A minibinder against a bacterial TlpA family disulfide reductase

A tryptophan directly ahead of a cysteine-proline-proline-cysteine motif marked the binding site on the target, a bacterial TlpA family protein disulfide reductase. The binder was an 89-residue, largely helical miniprotein. All structures and binding effects described here came from prediction, not experiment.

Target: MRKWIVLGLVVMSFGFLLTVRREPSSSVQIAPDFILPDMQGQATRLSQLKGKVVMLNIWTTWCPPCRKEMPTMETLHRRLKNSDFVMLAASQDIDGKSTVLPYLQEGGFTFPVVLDVNGEVGKKYGVTGYPETFIIDRQGQVVHHHIGYNDWALPVVETALRRLLDQGVWEPWDGGANRGEQTPIK

Starting binder: MRYFEEYRDEFAEVLSPEDFERVERAFERLERDGAFERFFESLEGEDDLDDEELMERFQEVAGYMFSPEYFRENPELYELLIRMLKERR

At the start, the binder's loop from G63 to S67 lay along the target, with backbone hydrogen bonds from G63, M65 and S67 to target Y149, Y130 and T128, respectively. Binder P68 rested against the tryptophan, W62, while helix 2 reached target G126, H145 and I147. Each mutant was made from the baseline, the best design up to that point, and compared with it.

Mutant 1. A26V, in binder helix 2, lowered predicted affinity. The alanine had rested on target I147, whereas the valine met T128 in a different binding pose. The branched side chain may have fitted poorly in this particular interface, and the change was dropped.

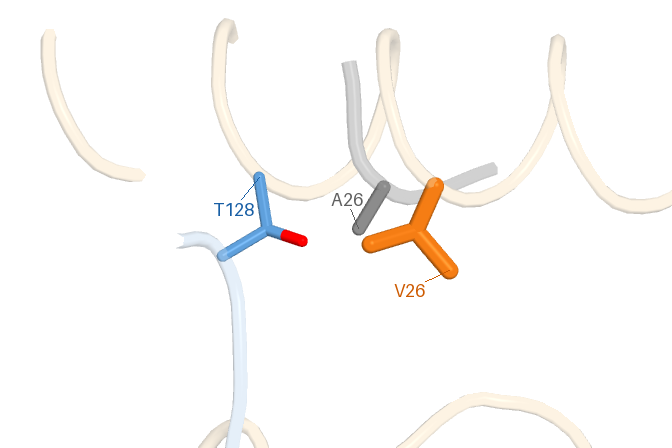
A26V near target T128, with the old binder overlaid on the new pose; close-ups show old side chains in gray, new ones in orange and target residues in blue. The close-ups each come from a single predicted structure, whose polar contacts are dashed; some don't hold up in repeat predictions, and the text doesn't count them.

Mutant 2. With R2K, D48G and Y70L together, predicted affinity was much lower. Binder positions 2 and 48, both in loops, had no steady target contact before or after. In helix 5, Y70 had leaned on target T128, but the leucine lost that contact and the pose changed. No single change could be blamed, and the starting design remained the baseline.

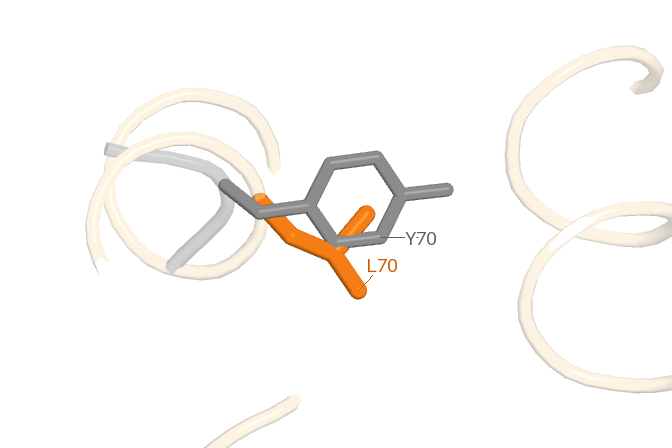
Y70L, with the old binder overlaid on the new pose and no target residue close enough to draw.

Mutant 3. R32Y, Y64R and Y70F sharply reduced predicted affinity, and no reliable complex emerged. Binder R32, in helix 2, had made no lasting contact, and Y70 had touched only target T128. Loop residue Y64 had hydrogen-bonded to target T128, E132 and the G129 backbone while packing against G129, Y130, E132, I147 and G148. Its replacement was the likeliest cause, although this discarded triple could not establish that.

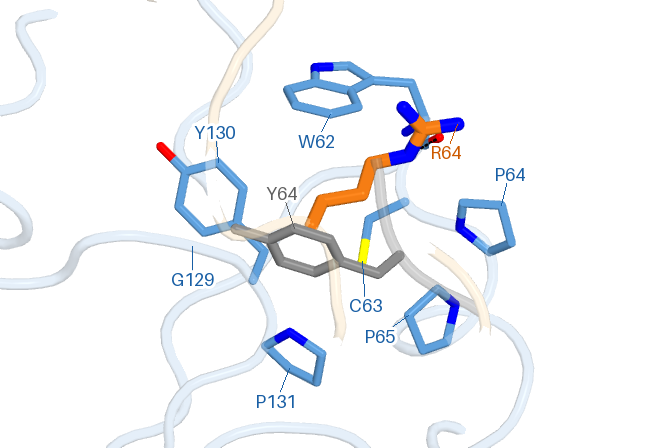
Y64R with target W62, C63, G129, Y130 and P131.

Mutant 4. The combination E6R, R29V and Y70L gave higher predicted affinity and became the baseline. In helix 2, R29 had hydrogen-bonded to target H145 and lain against H145 and I147; the valine kept I147 and added N178. L70 retained the T128 contact this time, and position 6, in helix 1, still made no steady contact. The pose shifted, and binder E73 formed a salt bridge with target K123. A compact nonpolar residue beside I147 and the new charge pair both plausibly helped, but the credit belonged to the set.

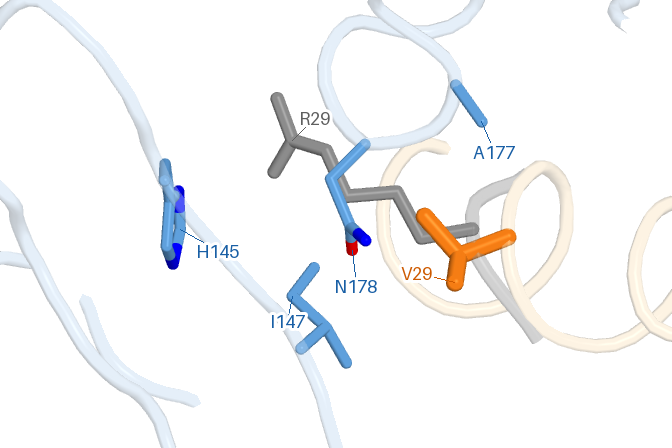
R29V with target H145, I147, A177 and N178.

Mutant 5. G63L, Y64F and F66L, all in the binder's contact loop, left predicted affinity far lower, with no dependable pose. G63 had paired with the backbone of target Y149, and F66 had only grazed T128 and G129. Phenylalanine at 64 lacked the hydroxyl for hydrogen bonding to T128 and E132, while leucine at 63 added bulk where the backbones met. Either could have been damaging, and none of the changes was kept.

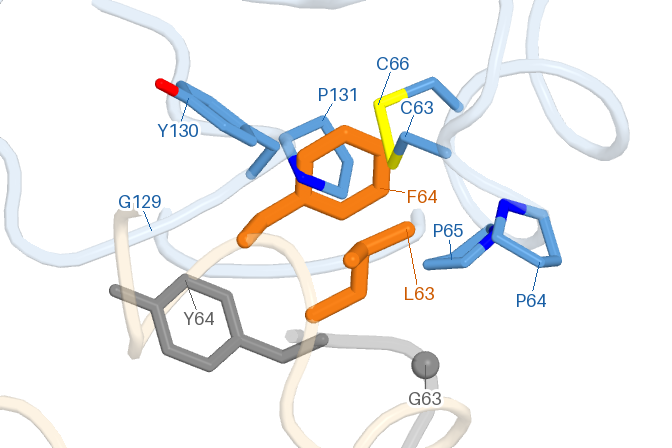
Y64F and G63L, overlaid on the earlier pose, with target C63, P65, G129 and Y130.

Mutant 6. G63A alone was enough to make predicted affinity much lower. The glycine had formed a backbone hydrogen bond with target Y149, and with alanine the binder could not be placed reliably. Glycine allows close approach and backbone angles that other residues resist, so even a methyl group may have been too much here. G63 stayed.

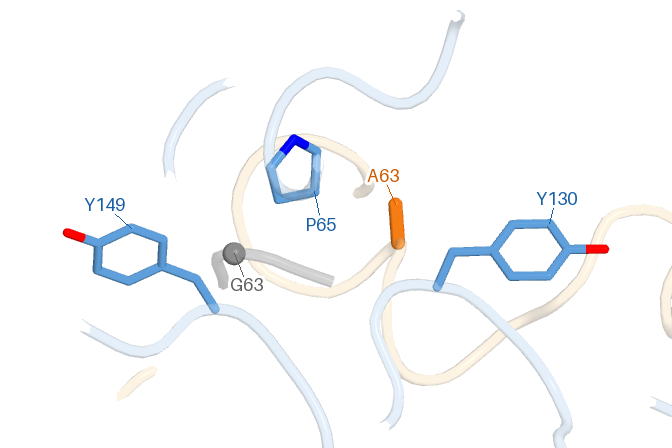
G63A, overlaid on the earlier pose, with target P65, Y130 and Y149.

Mutant 7. Predicted affinity also fell steeply with M65L, which yielded no trustworthy complex. This binder loop methionine had nestled against target W62, C63 and Y130, its backbone bonded to that of Y130. Leucine is similarly hydrophobic but branched, and probably could not follow the path of the slender, flexible methionine between those residues. The baseline was unchanged.

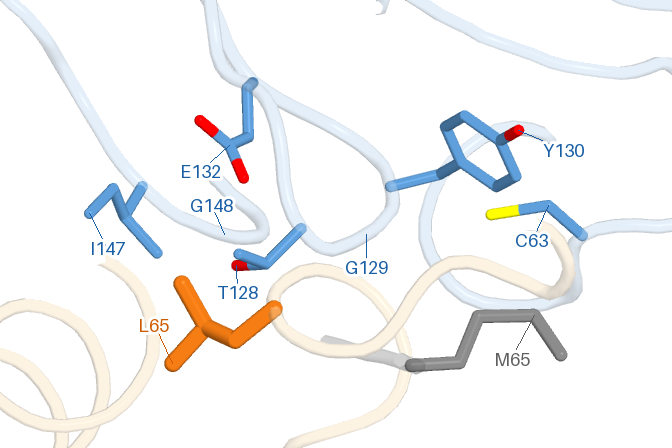
M65L, overlaid on the earlier pose, with target C63, G129 and Y130.

Mutant 8. R25N, in binder helix 2, caused a large drop in predicted affinity and was set aside. The arginine had lain against target I147, presumably through the nonpolar stretch of its side chain; the asparagine gave no credible pose. Asparagine is shorter and less favorable in a helix, but losing this modest contact did not fully explain so large an effect.

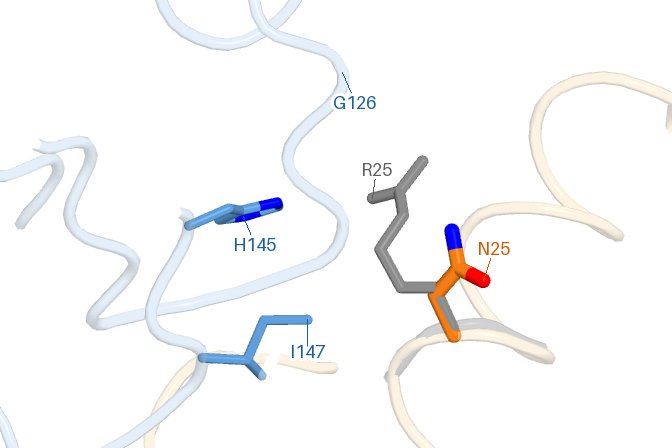
R25N, overlaid on the earlier pose, with target G126, H145 and I147.

Mutant 9. Q59A, in binder helix 4, raised predicted affinity and was carried forward as the new baseline. The glutamine had had no steady partner, and the alanine only brushed target P65. Next door, however, binder E60 gained packing against target P64. A small, helix-favoring side chain may have let this helix settle closer to the two prolines, whose rings offer a nonpolar surface.

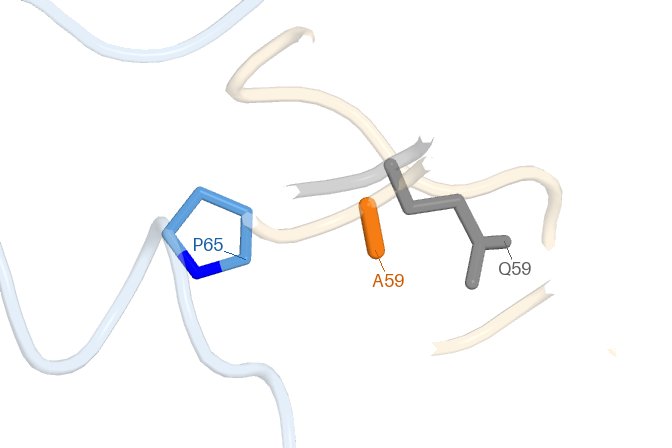
Q59A with target P65.

Mutant 10. E21V, A26R and E60Q left predicted affinity about level. In binder helix 2, V21 gave up the glutamate's salt bridge to target K186. A26 had by now only skimmed T128 and I147, whereas the arginine hydrogen-bonded to T128 and the G126 backbone, formed a salt bridge with E132 and packed against I147. Q60 met P64 as the glutamate had. Elsewhere, binder S67 gained a hydrogen bond to the T128 backbone, and M65 lost its packing on Y130. Gains and losses may have cancelled, and the baseline stood.

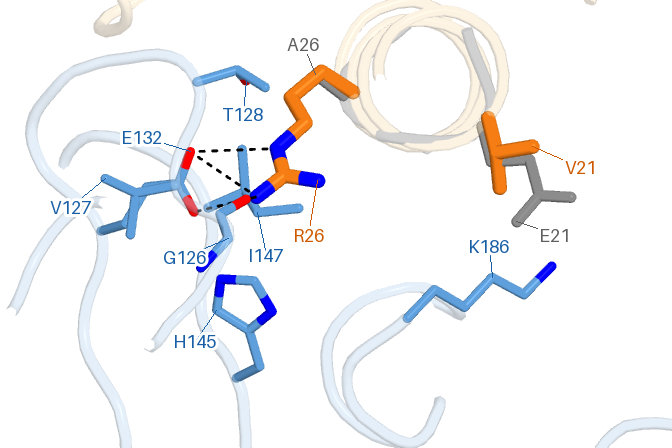
A26R and E21V with target G126, T128, E132, I147 and K186.

Mutant 11. R32N made no appreciable difference to predicted affinity. In this baseline, the helix 2 arginine donated a hydrogen bond to the backbone of target R179, and the shorter asparagine found no lasting partner. That bond apparently contributed little, as is common for exposed polar contacts that compete with water. R32 was retained.

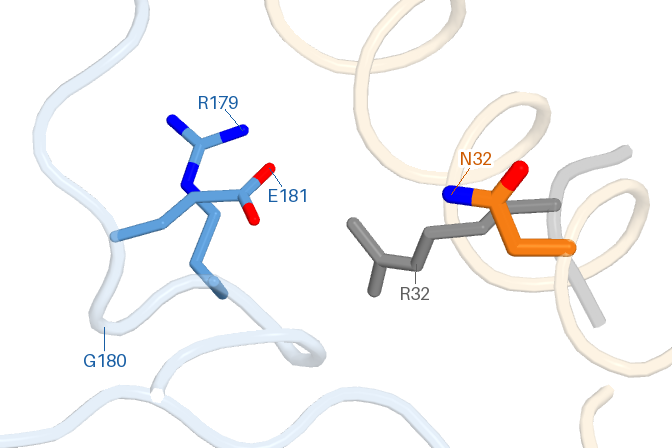
R32N with target R179, G180 and E181.

Mutant 12. Predicted affinity was lower for F66Y, so the phenylalanine stayed. Both rings packed against target T128 from the binder loop, and the contacts therefore did not explain the loss. The added hydroxyl gained no hydrogen bond to the target and may have been costly to strip of water.

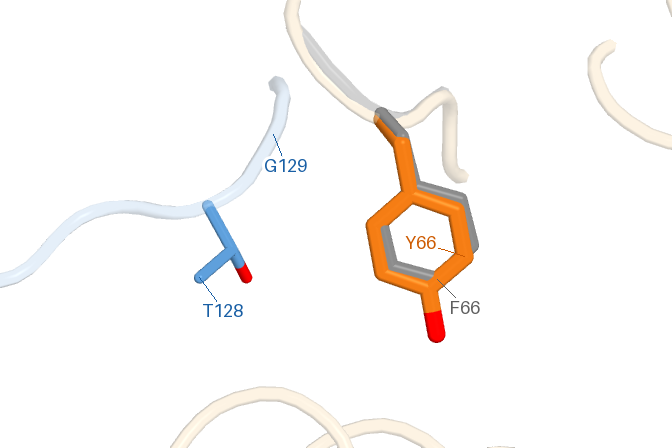
F66Y with target T128 and G129.

Mutant 13. E56L, E60Y and F66L brought predicted affinity far below the baseline, and the pose became uncertain. In binder helix 4, E56 had had no steady contact and E60 had rested on target P64; loop residue F66 had covered T128. A bulky ring beside the proline or a poorer fit at T128 could have been responsible. F66L had also been part of mutant 5, but was never tested alone. All three were dropped.

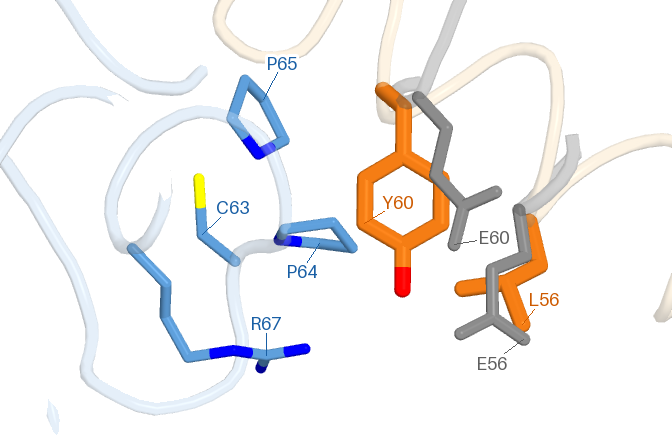
E60Y and E56L, overlaid on the earlier pose, with target C63, P64, P65 and R67.

Mutant 14. R32I, E60R and E73K likewise gave much lower predicted affinity and no well-defined complex. The original binder residues had supplied, in order, a hydrogen bond to the target R179 backbone, packing on P64 and a salt bridge with K123. Lysine at 73, in helix 5, would have faced a like charge, and position 60 also turned positive. Repulsion was a reasonable but unisolated explanation, and the baseline held.

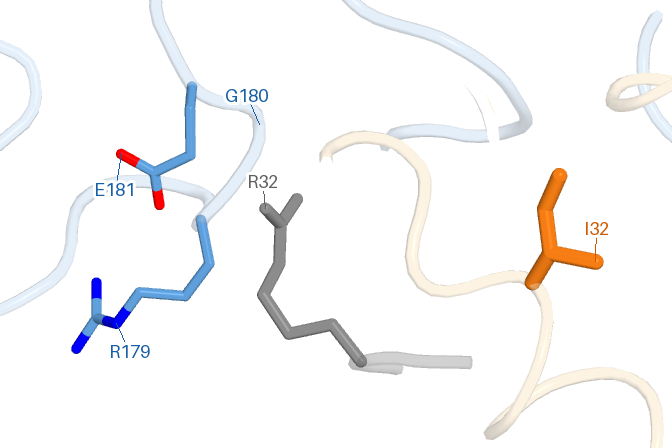
R32I, overlaid on the earlier pose, with target R179, G180 and E181.

Mutant 15. With E56I, predicted affinity was essentially unchanged. Neither side chain at this binder helix 4 position engaged the target steadily, so the added hydrophobic surface apparently had nothing to cover. Binder M65 lost its packing on target Y130 without evident cost. The change was not adopted.

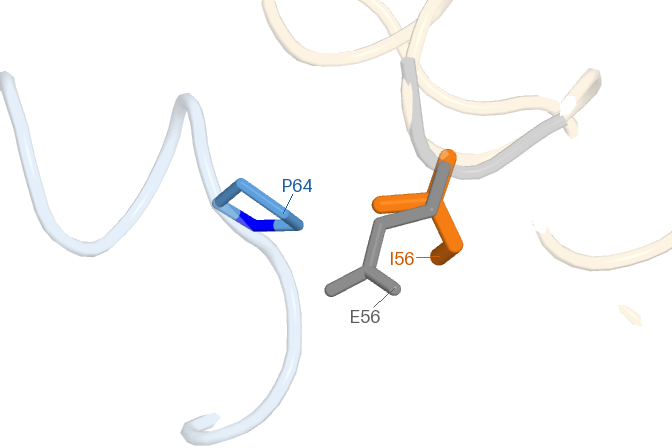
E56I with target P64.

Mutant 16. A26V, tried again on the later baseline, left predicted affinity about the same and was not kept. The valine packed on target I147, which the alanine had only grazed. Binder S67 gained a hydrogen bond to the T128 backbone, but M65 lost its packing on Y130 and F66 its packing on T128. The contrast with mutant 1 suggested that tolerance for valine depended on the surrounding residues and pose.

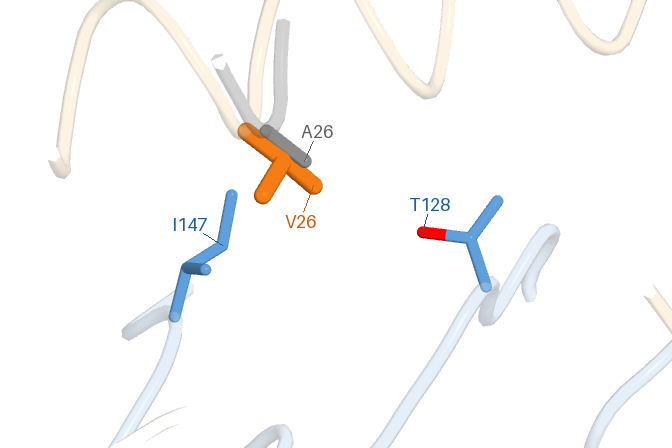
A26V with target T128 and I147.

Mutant 17. Y64R on its own drove predicted affinity far lower, leaving no reliable pose, and was discarded. The binder tyrosine had bonded to target T128, E132 and the G129 backbone and packed among G129, Y130, E132, I147 and G148. Arginine could in principle pair with E132, but probably could not replace a rigid ring that both filled the space and positioned a hydroxyl. This change could have accounted for mutant 3 by itself.

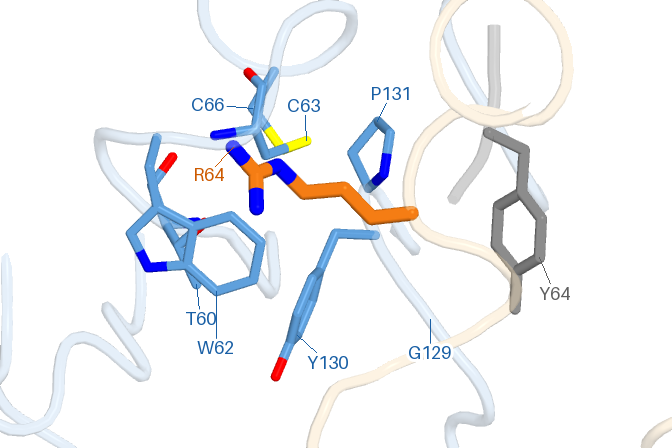
Y64R, overlaid on the earlier pose, with target W62, C63, G129, Y130 and P131.

Mutant 18. R32Q was neutral for predicted affinity and was not taken forward. The binder lost its hydrogen bond to the target R179 backbone, and the glutamine made only glancing contact with A177. As with asparagine, the result suggested that this bond was dispensable.

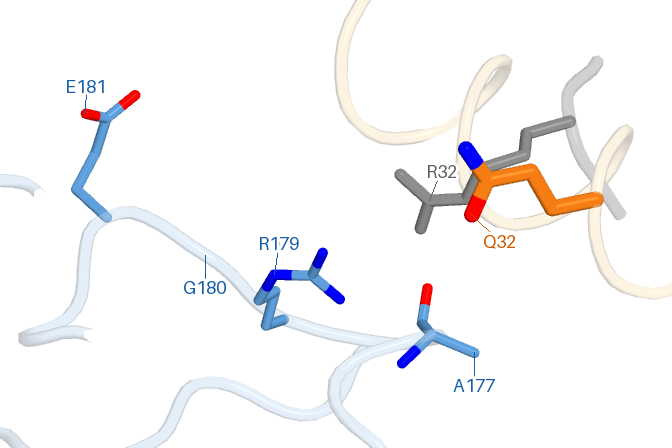
R32Q with target A177, R179, G180 and E181.

The best design was mutant 9, which carried E6R, R29V, Q59A and Y70L. Its predicted affinity was much higher than that of the starting binder, and its interface was modelled with confidence.

Final binder: MRYFERYRDEFAEVLSPEDFERVERAFEVLERDGAFERFFESLEGEDDLDDEELMERFAEVAGYMFSPELFRENPELYELLIRMLKERR

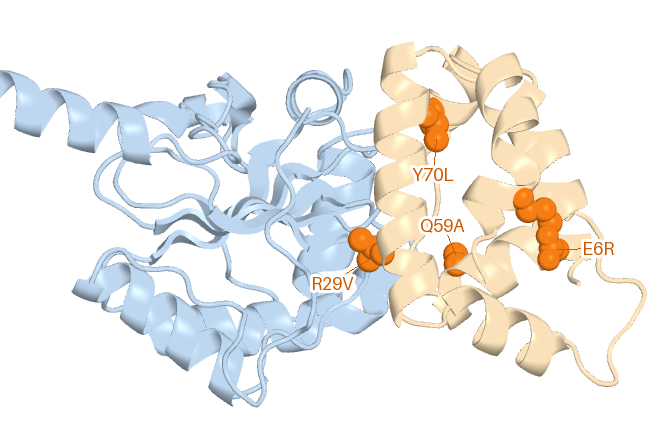
The final complex, with the target in pale blue, the binder in pale orange and side chains differing from the start as orange spheres.

For this target, the predictions favored a binder loop that paired its backbone with target T128, Y130 and Y149. That loop needed glycine at 63, tyrosine at 64 to combine packing with hydrogen bonds to T128 and E132, and flexible methionine at 65 against W62, C63 and Y130. Phenylalanine was preferred to tyrosine at 66, and P68 rested on W62.

Around the loop, the predictions favored a long arginine at binder position 25 and a small alanine at 59, near the target's prolines. V29 on I147, L70 on T128 and the E73 salt bridge to K123 arrived together and were supported only as a group. Binder positions 32 and 56 tolerated the single substitutions tried, and extra contacts from 26 brought no net gain. The changes to avoid were added bulk at 63, arginine at 64, branched leucine at 65, asparagine at 25 and, less certainly, positive charges at 60 and 73.